User: The target is a phosphopantetheine-binding protein from Actinomycetes: MSDDTGSAIDALDAAEFPLTRESVVADIAEVLGVERQAVTGGTDLIDHGLDSIRTMYLVEKWQALGVDIQFFDLVDDSTVDGWWRALEAKMKDGGGES

The starting nanobody is: QVQLVESGGGSAQPGGSLRLSCAVSGSLSNFVVVGWFRQAPGKQRELVARIASYNGYANYADSVKGRFTISRDNGWNTVYLQSNSLKPEDSAVYYCNVLDFPSPSTGPLHYWGQGTQVTVSS

In silico complex, binder last:
Amino acid sequence: MSDDTGSAIDALDAAEFPLTRESVVADIAEVLGVERQAVTGGTDLIDHGLDSIRTMYLVEKWQALGVDIQFFDLVDDSTVDGWWRALEAKMKDGGGES
Amino acid sequence: QVQLVESGGGSAQPGGSLRLSCAVSGSLSNFVVVGWFRQAPGKQRELVARIASYNGYANYADSVKGRFTISRDNGWNTVYLQSNSLKPEDSAVYYCNVLDFPSPSTGPLHYWGQGTQVTVSS
């Protein structure tokens, strides 16, 4: 059974997640003051100048987008891949418990 | 400078509807989250709904899910809250809020409207 209720408009309005890997990398590159190409999955964010103030800016930005991410979720793995995994997990869990 | 002006508040019967509007003026960045908060007497201000500028992703408080819808016009000049199936517990002052993320050096910028009263009679 096919129907047309799943239009392209619904797909655009119903973005499944508030963040993408690309948008997260762009946010990180902005706070580090580097081009996006310089940010790889293994990049150690602390060694590249990310401090607590800039980290909290990112956390606040991502929280404002509806992601239940906390500073604690990010401290154990300070690589880009580590942060993306933490964010992705929070978006898939639907929030409420962390 | 950014200014927010709410309108559309008023009185409603239970089960009724109101459409709140927030007119946004001034310069905002590409990363903006617009929200509606409410505060009833003796209660803390609470989030009702938020919508993100970059992809239109919206989220809602559990207490209003399925009854309220946040939306915006194409230019993001006006953000709306369509409030259906109103209940007496929805009575509150409703505030428009804009959270703007222009850069890490500027930091997040918060803007609030003056609020609009919604009163649902029993």
């Amino acid at each position: 059974m096919s129907d047309d209720t799943g239009s392209a408009i619904d797909a655009l309005d119903a973005a499944e997640f508030p963040l993408t890997r690309e948008s997260v990398v762009a946010d990180i590159a902005e706070v580090l003051g580097v081009e996006r190409q310089a940010v790889t999955g293994g990049t150690d964010l602390i060694d590249h100048g990310l401090d607590s103030i800039r980290t909290m800016y990112l956390v606040e930005k991502w929280q404002a987008l509806g992601v239940d991410i906390q500073f604690f979720d990010l401290v154990d793995d300070s690589t880009v891949d580590g942060w993306w995994r933490a964010l992705e997990a929070k978006m898939k869990d639907g929030g409420g418990e962390s | 400078q950014v200014q927010l002006v709410e309108s559309g508040g008023g009185s409603a019967q239970p089960g009724g509807s109101l459409r709140l509007s927030c007119a946004v003026s001034g310069s905002l960045s590409n990363f903006v989250v617009v929200g509606w908060f409410r505060q009833a007497p003796g209660k803390q201000r609470e989030l009702v709904a938020r919508i993100a500028s970059y992809n239109g992703y919206a989220n809602y408080a559990d207490s209003v899910k399925g009854r309220f819808t946040i939306s915006r016009d194409n230019g993001w000049n006006t953000v709306y809250l369509q409030s259906n199936s109103l209940k007496p517990e929805d009575s509150a002052v409703y505030y428009c809020n804009v959270l703007d993320f222009p850069s890490p050096s500027t930091g997040p910028l918060h803007y609030w409207g003056q609020g609009t009263q919604v009163t649902v009679s029993s």

Where do they meet?

Model: The nanobody's CDR1 and CDR3 lie against target helices around Tyr57, Glu60, Lys61 and Ala64, while CDR2 reaches the target loop from Ala15 to Pro18. All structures and binding outcomes here are computed, not measured. Numbering is sequential along each chain, and mutations are always in the nanobody.

User: What does Ala58Lys do? This CDR2 alanine has no steady target contact.

Model: Predicted binding is essentially unchanged. The lysine finds no lasting partner either, so the starting design remains the running best.

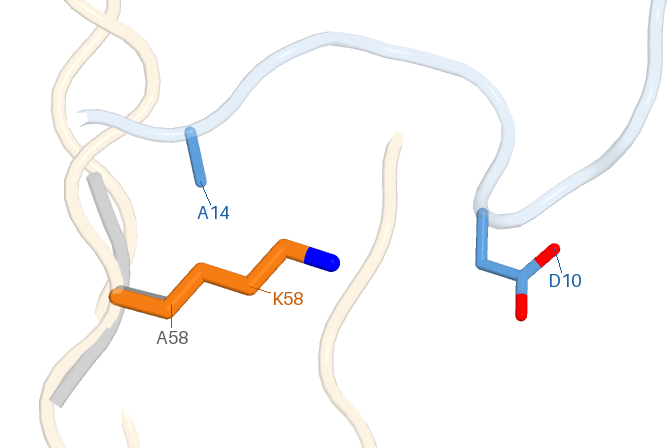
Ala58Lys near target Asp10 and Ala14, with the old side chain overlaid in gray, the new one in orange and target residues in blue. Dashes in these pictures mark polar contacts in a single prediction; the text follows the consensus of the predictions, so the two can differ.

User: And Ser105Glu, at a CDR3 position also out of contact?

Model: Predicted binding is stronger, and this becomes the running best. Glu105 forms a salt bridge with target Arg54, probably supplying an attraction that short, neutral serine cannot.

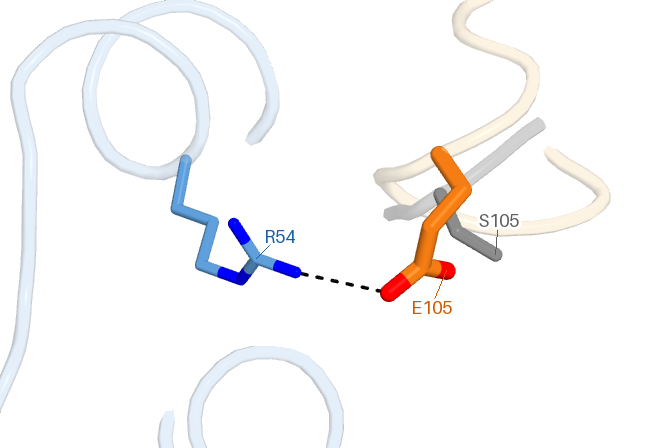
Ser105Glu with target Arg54.

User: Tyr57Gln/Glu105Tyr replaces that glutamate and the CDR2 tyrosine lying against target Ala15, Glu16, Phe17 and Pro18. What happens?

Model: The variant ranks far lower, with no reliable placement on the target. Losing both ring packing and the salt bridge could explain it, but their shares cannot be separated.

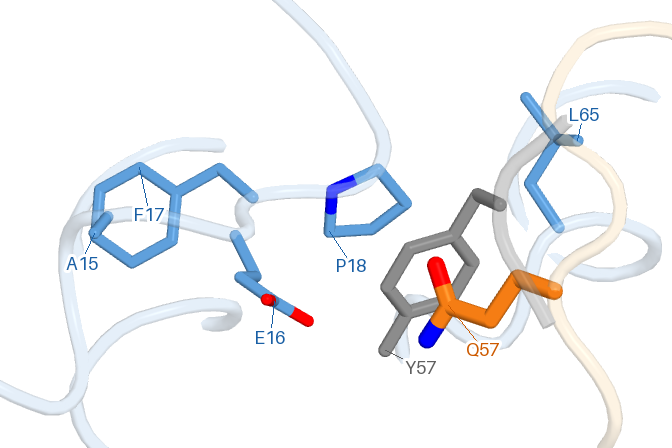
Tyr57Gln with target Ala15 to Pro18 and Leu65.

User: What about Leu99Ile/Ser103Gly in CDR3? Leu99 grazes target Ala64, and Ser103 hydrogen-bonds through its backbone to target Tyr57.

Model: Predicted binding is improved, and both mutations join the running best. The nanobody shifts, but both contacts persist. Glycine may let the loop settle more comfortably, though neither mutation is isolated.

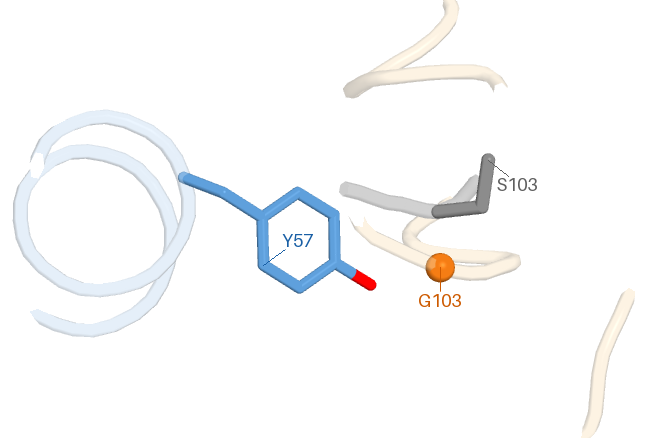
Ser103Gly with target Tyr57.

User: Phe31Asp/Ile99Leu restores the leucine beside target Ala64 and replaces a CDR1 ring resting on target Lys61 and Leu65. How does it fare?

Model: It ranks about level and is not kept. Asp31 forms a salt bridge with target Lys61, perhaps offsetting the lost packing, while Leu99 only brushes target Ala64.

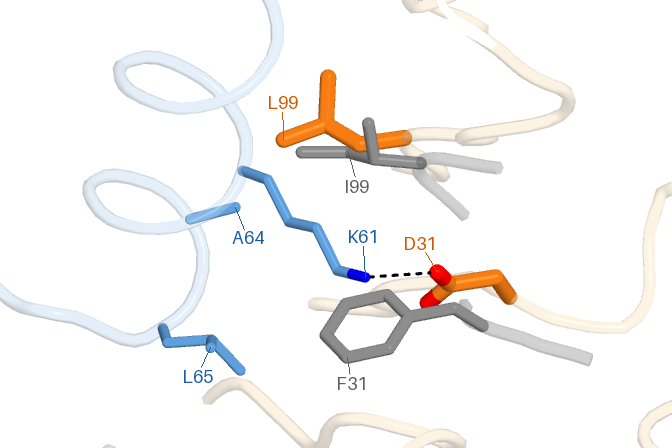
Phe31Asp/Ile99Leu with target Lys61, Ala64 and Leu65.

User: And Tyr57Thr/Pro102Gly? The tyrosine covers the target loop, and the proline lightly touches the target's own Tyr57.

Model: Predicted binding is much weaker, and no dependable pose emerges. Threonine may be too small to cover the loop, and glycine may loosen CDR3; either could contribute.

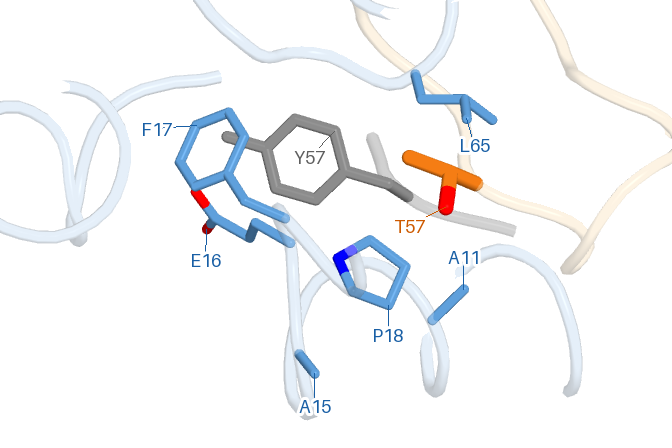
Tyr57Thr with target Ala11, Ala15 to Pro18 and Leu65.

User: Val33 in CDR1 sits against target Ala64. What does Val33Arg do?

Model: It ranks far lower. Arg33 hardly reaches that alanine, the nanobody moves, and its Arg50 loses a hydrogen bond to the backbone of target Gln63. A long, charged side chain seems ill suited to this small nonpolar spot.

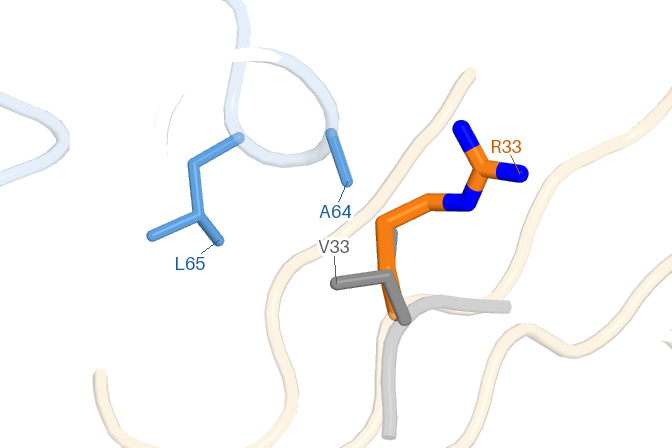
Val33Arg with target Ala64 and Leu65.

User: What about Phe31Arg, again replacing the ring on target Lys61 and Leu65?

Model: This ranks higher and becomes the running best. Arg31 lies against target Glu30 and forms a salt bridge with it, while a shift brings nanobody Tyr54 onto target Lys61. These gains apparently outweigh having Arg31 near that lysine's like charge.

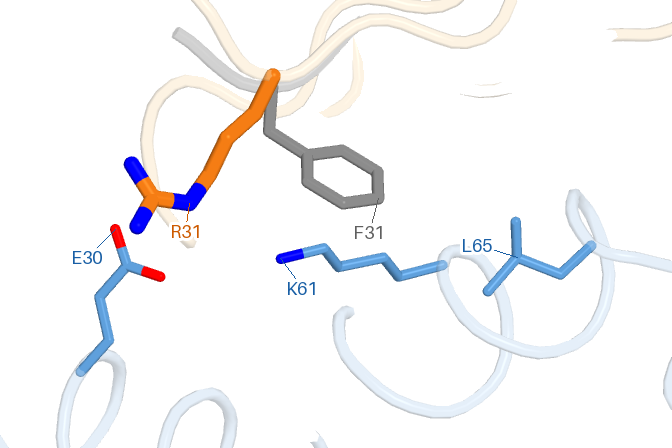
Phe31Arg with target Glu30, Lys61 and Leu65.

User: And Tyr54Glu/Ala58Lys? Tyr54 rests on target Lys61 and Leu65, while Ala58 has no partner.

Model: Predicted binding is about the same, so neither is kept. In a shifted pose, Glu54 pairs with target Lys61 but also nears the negative target Asp27, effects that may cancel. Lys58 merely grazes target Ser7.

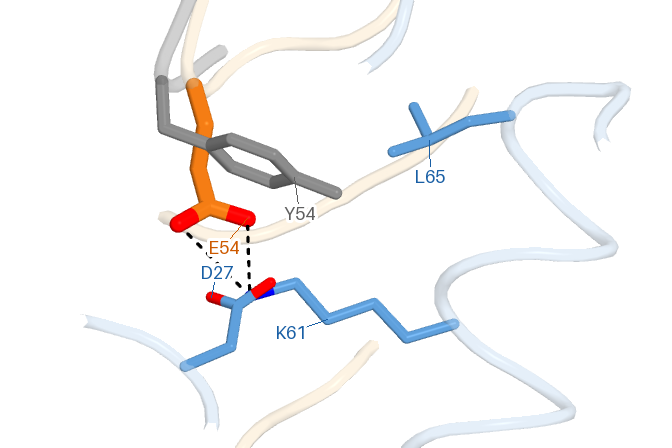
Tyr54Glu with target Asp27, Lys61 and Leu65.

User: Phe101 in CDR3 nestles among target Tyr57, Glu60, Lys61 and Ala64. What happens with Phe101Val?

Model: Predicted binding is sharply reduced. Valine keeps the backbone hydrogen bond to target Tyr57 but packs only against Lys61, and nanobody Asn55 loses target Ala15 as the pose changes. The large ring probably fills space that valine cannot.

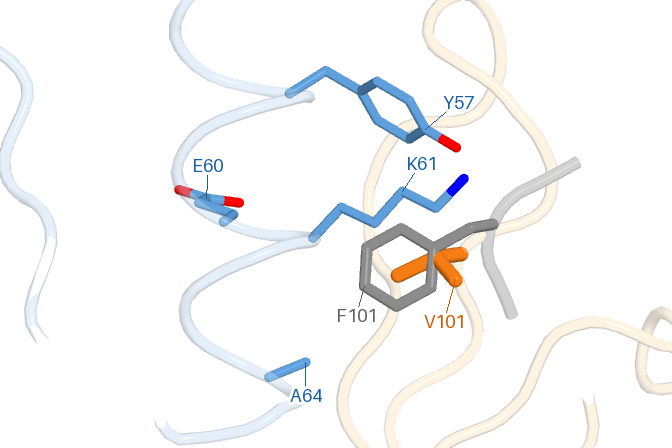
Phe101Val with target Tyr57, Glu60, Lys61 and Ala64.

User: What about Arg50Ser/Tyr54Glu in CDR2? Arg50 touches target Ala64 and hydrogen-bonds to its backbone, and Tyr54 contacts target Lys61 and Leu65.

Model: The variant ranks far lower and has no trustworthy pose. Glu54 is tolerated alongside Lys58, so suspicion falls on losing the arginine's long reach, though that mutation is not tested alone.

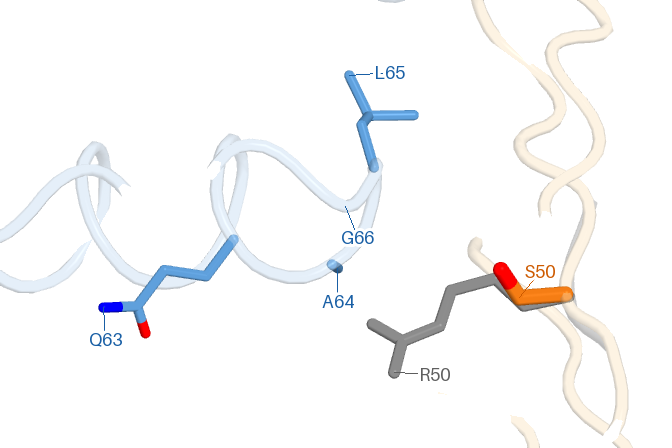
Arg50Ser overlaid on the earlier pose, with target Gln63 to Gly66.

User: And Ala58His, where the alanine still makes no steady contact?

Model: The ranking hardly moves, and the running best stays. Some contacts elsewhere rearrange, but histidine gains none, suggesting this position contributes little.

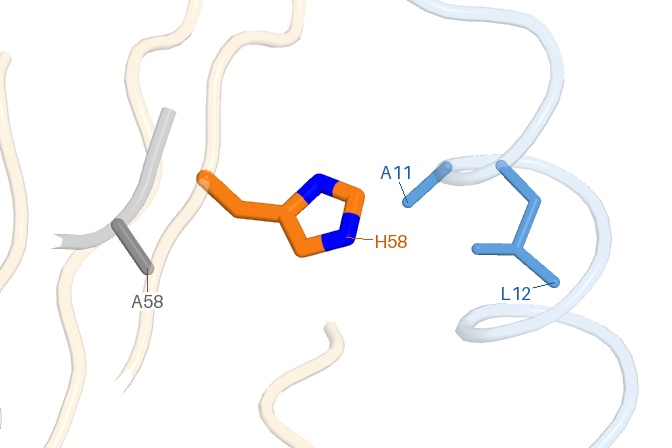
Ala58His near target Ala11 and Leu12.

User: What does Tyr57Ile do alone? The tyrosine now spans target Ala15 to Pro18 and Leu65.

Model: Predicted binding is weaker. Ile57 retains only target Pro18, and the shifted nanobody loses the backbone hydrogen bond and packing between its Asn55 and target Ala15. Being hydrophobic seems insufficient without the ring's breadth.

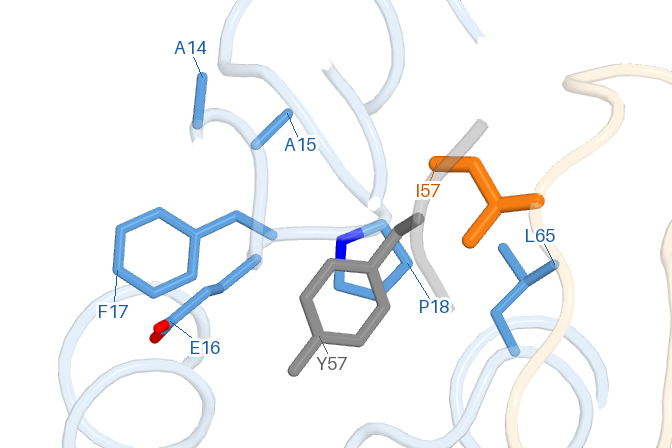
Tyr57Ile with target Ala14 to Pro18 and Leu65.

User: What about Ile51Val, at a CDR2 position with no lasting target contact?

Model: Predicted binding is effectively unchanged, so Ile51 stays. The pose adjusts and valine meets target Ile9, with no evident benefit.

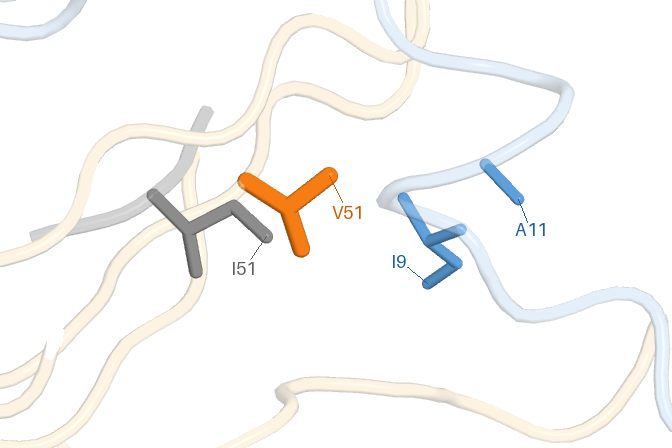
Ile51Val with target Ile9 and Ala11.

User: And Tyr57Val, replacing the ring across the target loop and Leu65?

Model: It ranks lower. Like isoleucine, valine touches only target Pro18, and nanobody Asn55 leaves target Ala15. A branched aliphatic side chain again seems to cover too little.

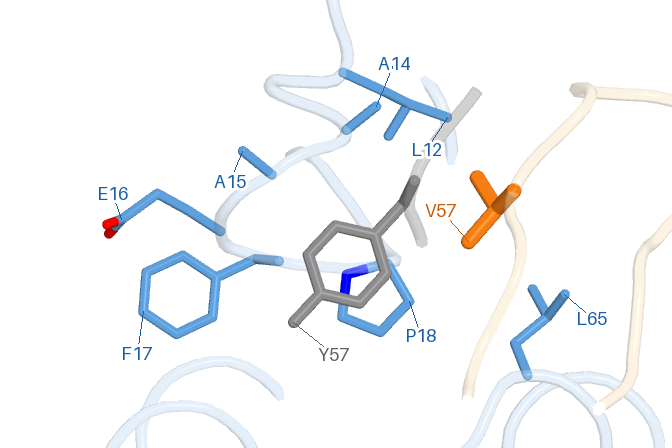
Tyr57Val with target Leu12, Ala14 to Pro18 and Leu65.

User: Ile51Phe/Tyr57Arg changes the noncontacting isoleucine and that same loop-covering tyrosine. How does it compare?

Model: Predicted binding is reduced. Phe51 finds no partner, Arg57 lies only against target Glu16, and nanobody Asn55 again loses target Ala15. Length probably cannot replace a flat ring, although Phe51 may share responsibility.

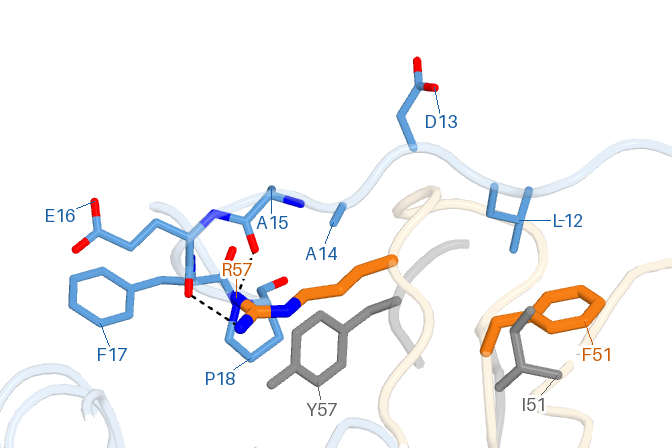
Ile51Phe/Tyr57Arg with target Leu12 to Pro18.

User: Pro108 in CDR3 rests against target Tyr57 and Glu60. What does Pro108Leu do?

Model: Predicted binding is much weaker. Leucine touches the same residues, but the pose shifts, nanobody His110 loses its hydrogen bond to target Glu60, and nanobody Asn55 loses target Ala15. Proline's rigidity may hold CDR3 in shape.

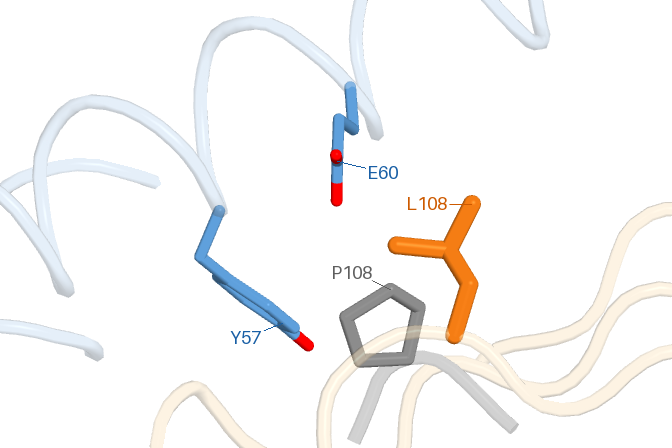
Pro108Leu with target Tyr57 and Glu60.

User: Which design is best overall?

Model: The one carrying Phe31Arg/Leu99Ile/Ser103Gly/Ser105Glu. It ranks far higher than the start, with a moderately confident predicted interface.

Its sequence is: QVQLVESGGGSAQPGGSLRLSCAVSGSLSNRVVVGWFRQAPGKQRELVARIASYNGYANYADSVKGRFTISRDNGWNTVYLQSNSLKPEDSAVYYCNVIDFPGPETGPLHYWGQGTQVTVSS

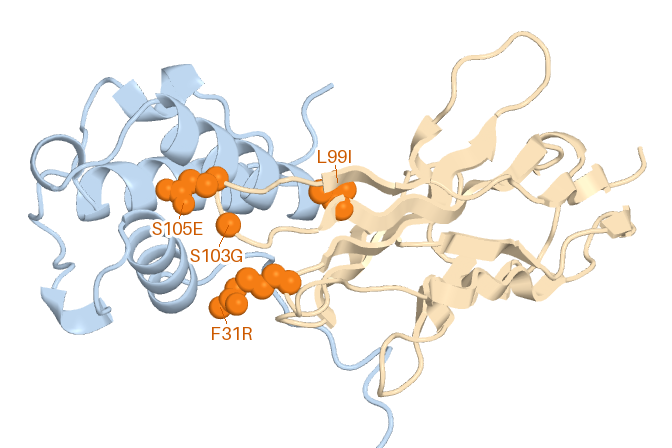
The final complex, with the target pale blue, the nanobody pale orange and side chains differing from the start as orange spheres.

User: What does this target want from a binder?

Model: The predictions favor aromatic rings at nanobody positions 57 and 101, covering the target's Ala15 to Pro18 loop and its helix from Tyr57 to Ala64. Around these, they favor complementary charges: Arg31 for target Glu30 and Glu105 for target Arg54.

They also favor compact Val33 against target Ala64, rigid Pro108 in CDR3 and, less certainly, Arg50 reaching the target backbone and Ile99 together with Gly103. Nanobody positions 51 and 58 offer little in the variants tried. The changes to avoid are replacing either ring, putting a bulky charge at position 33 and giving up Pro108.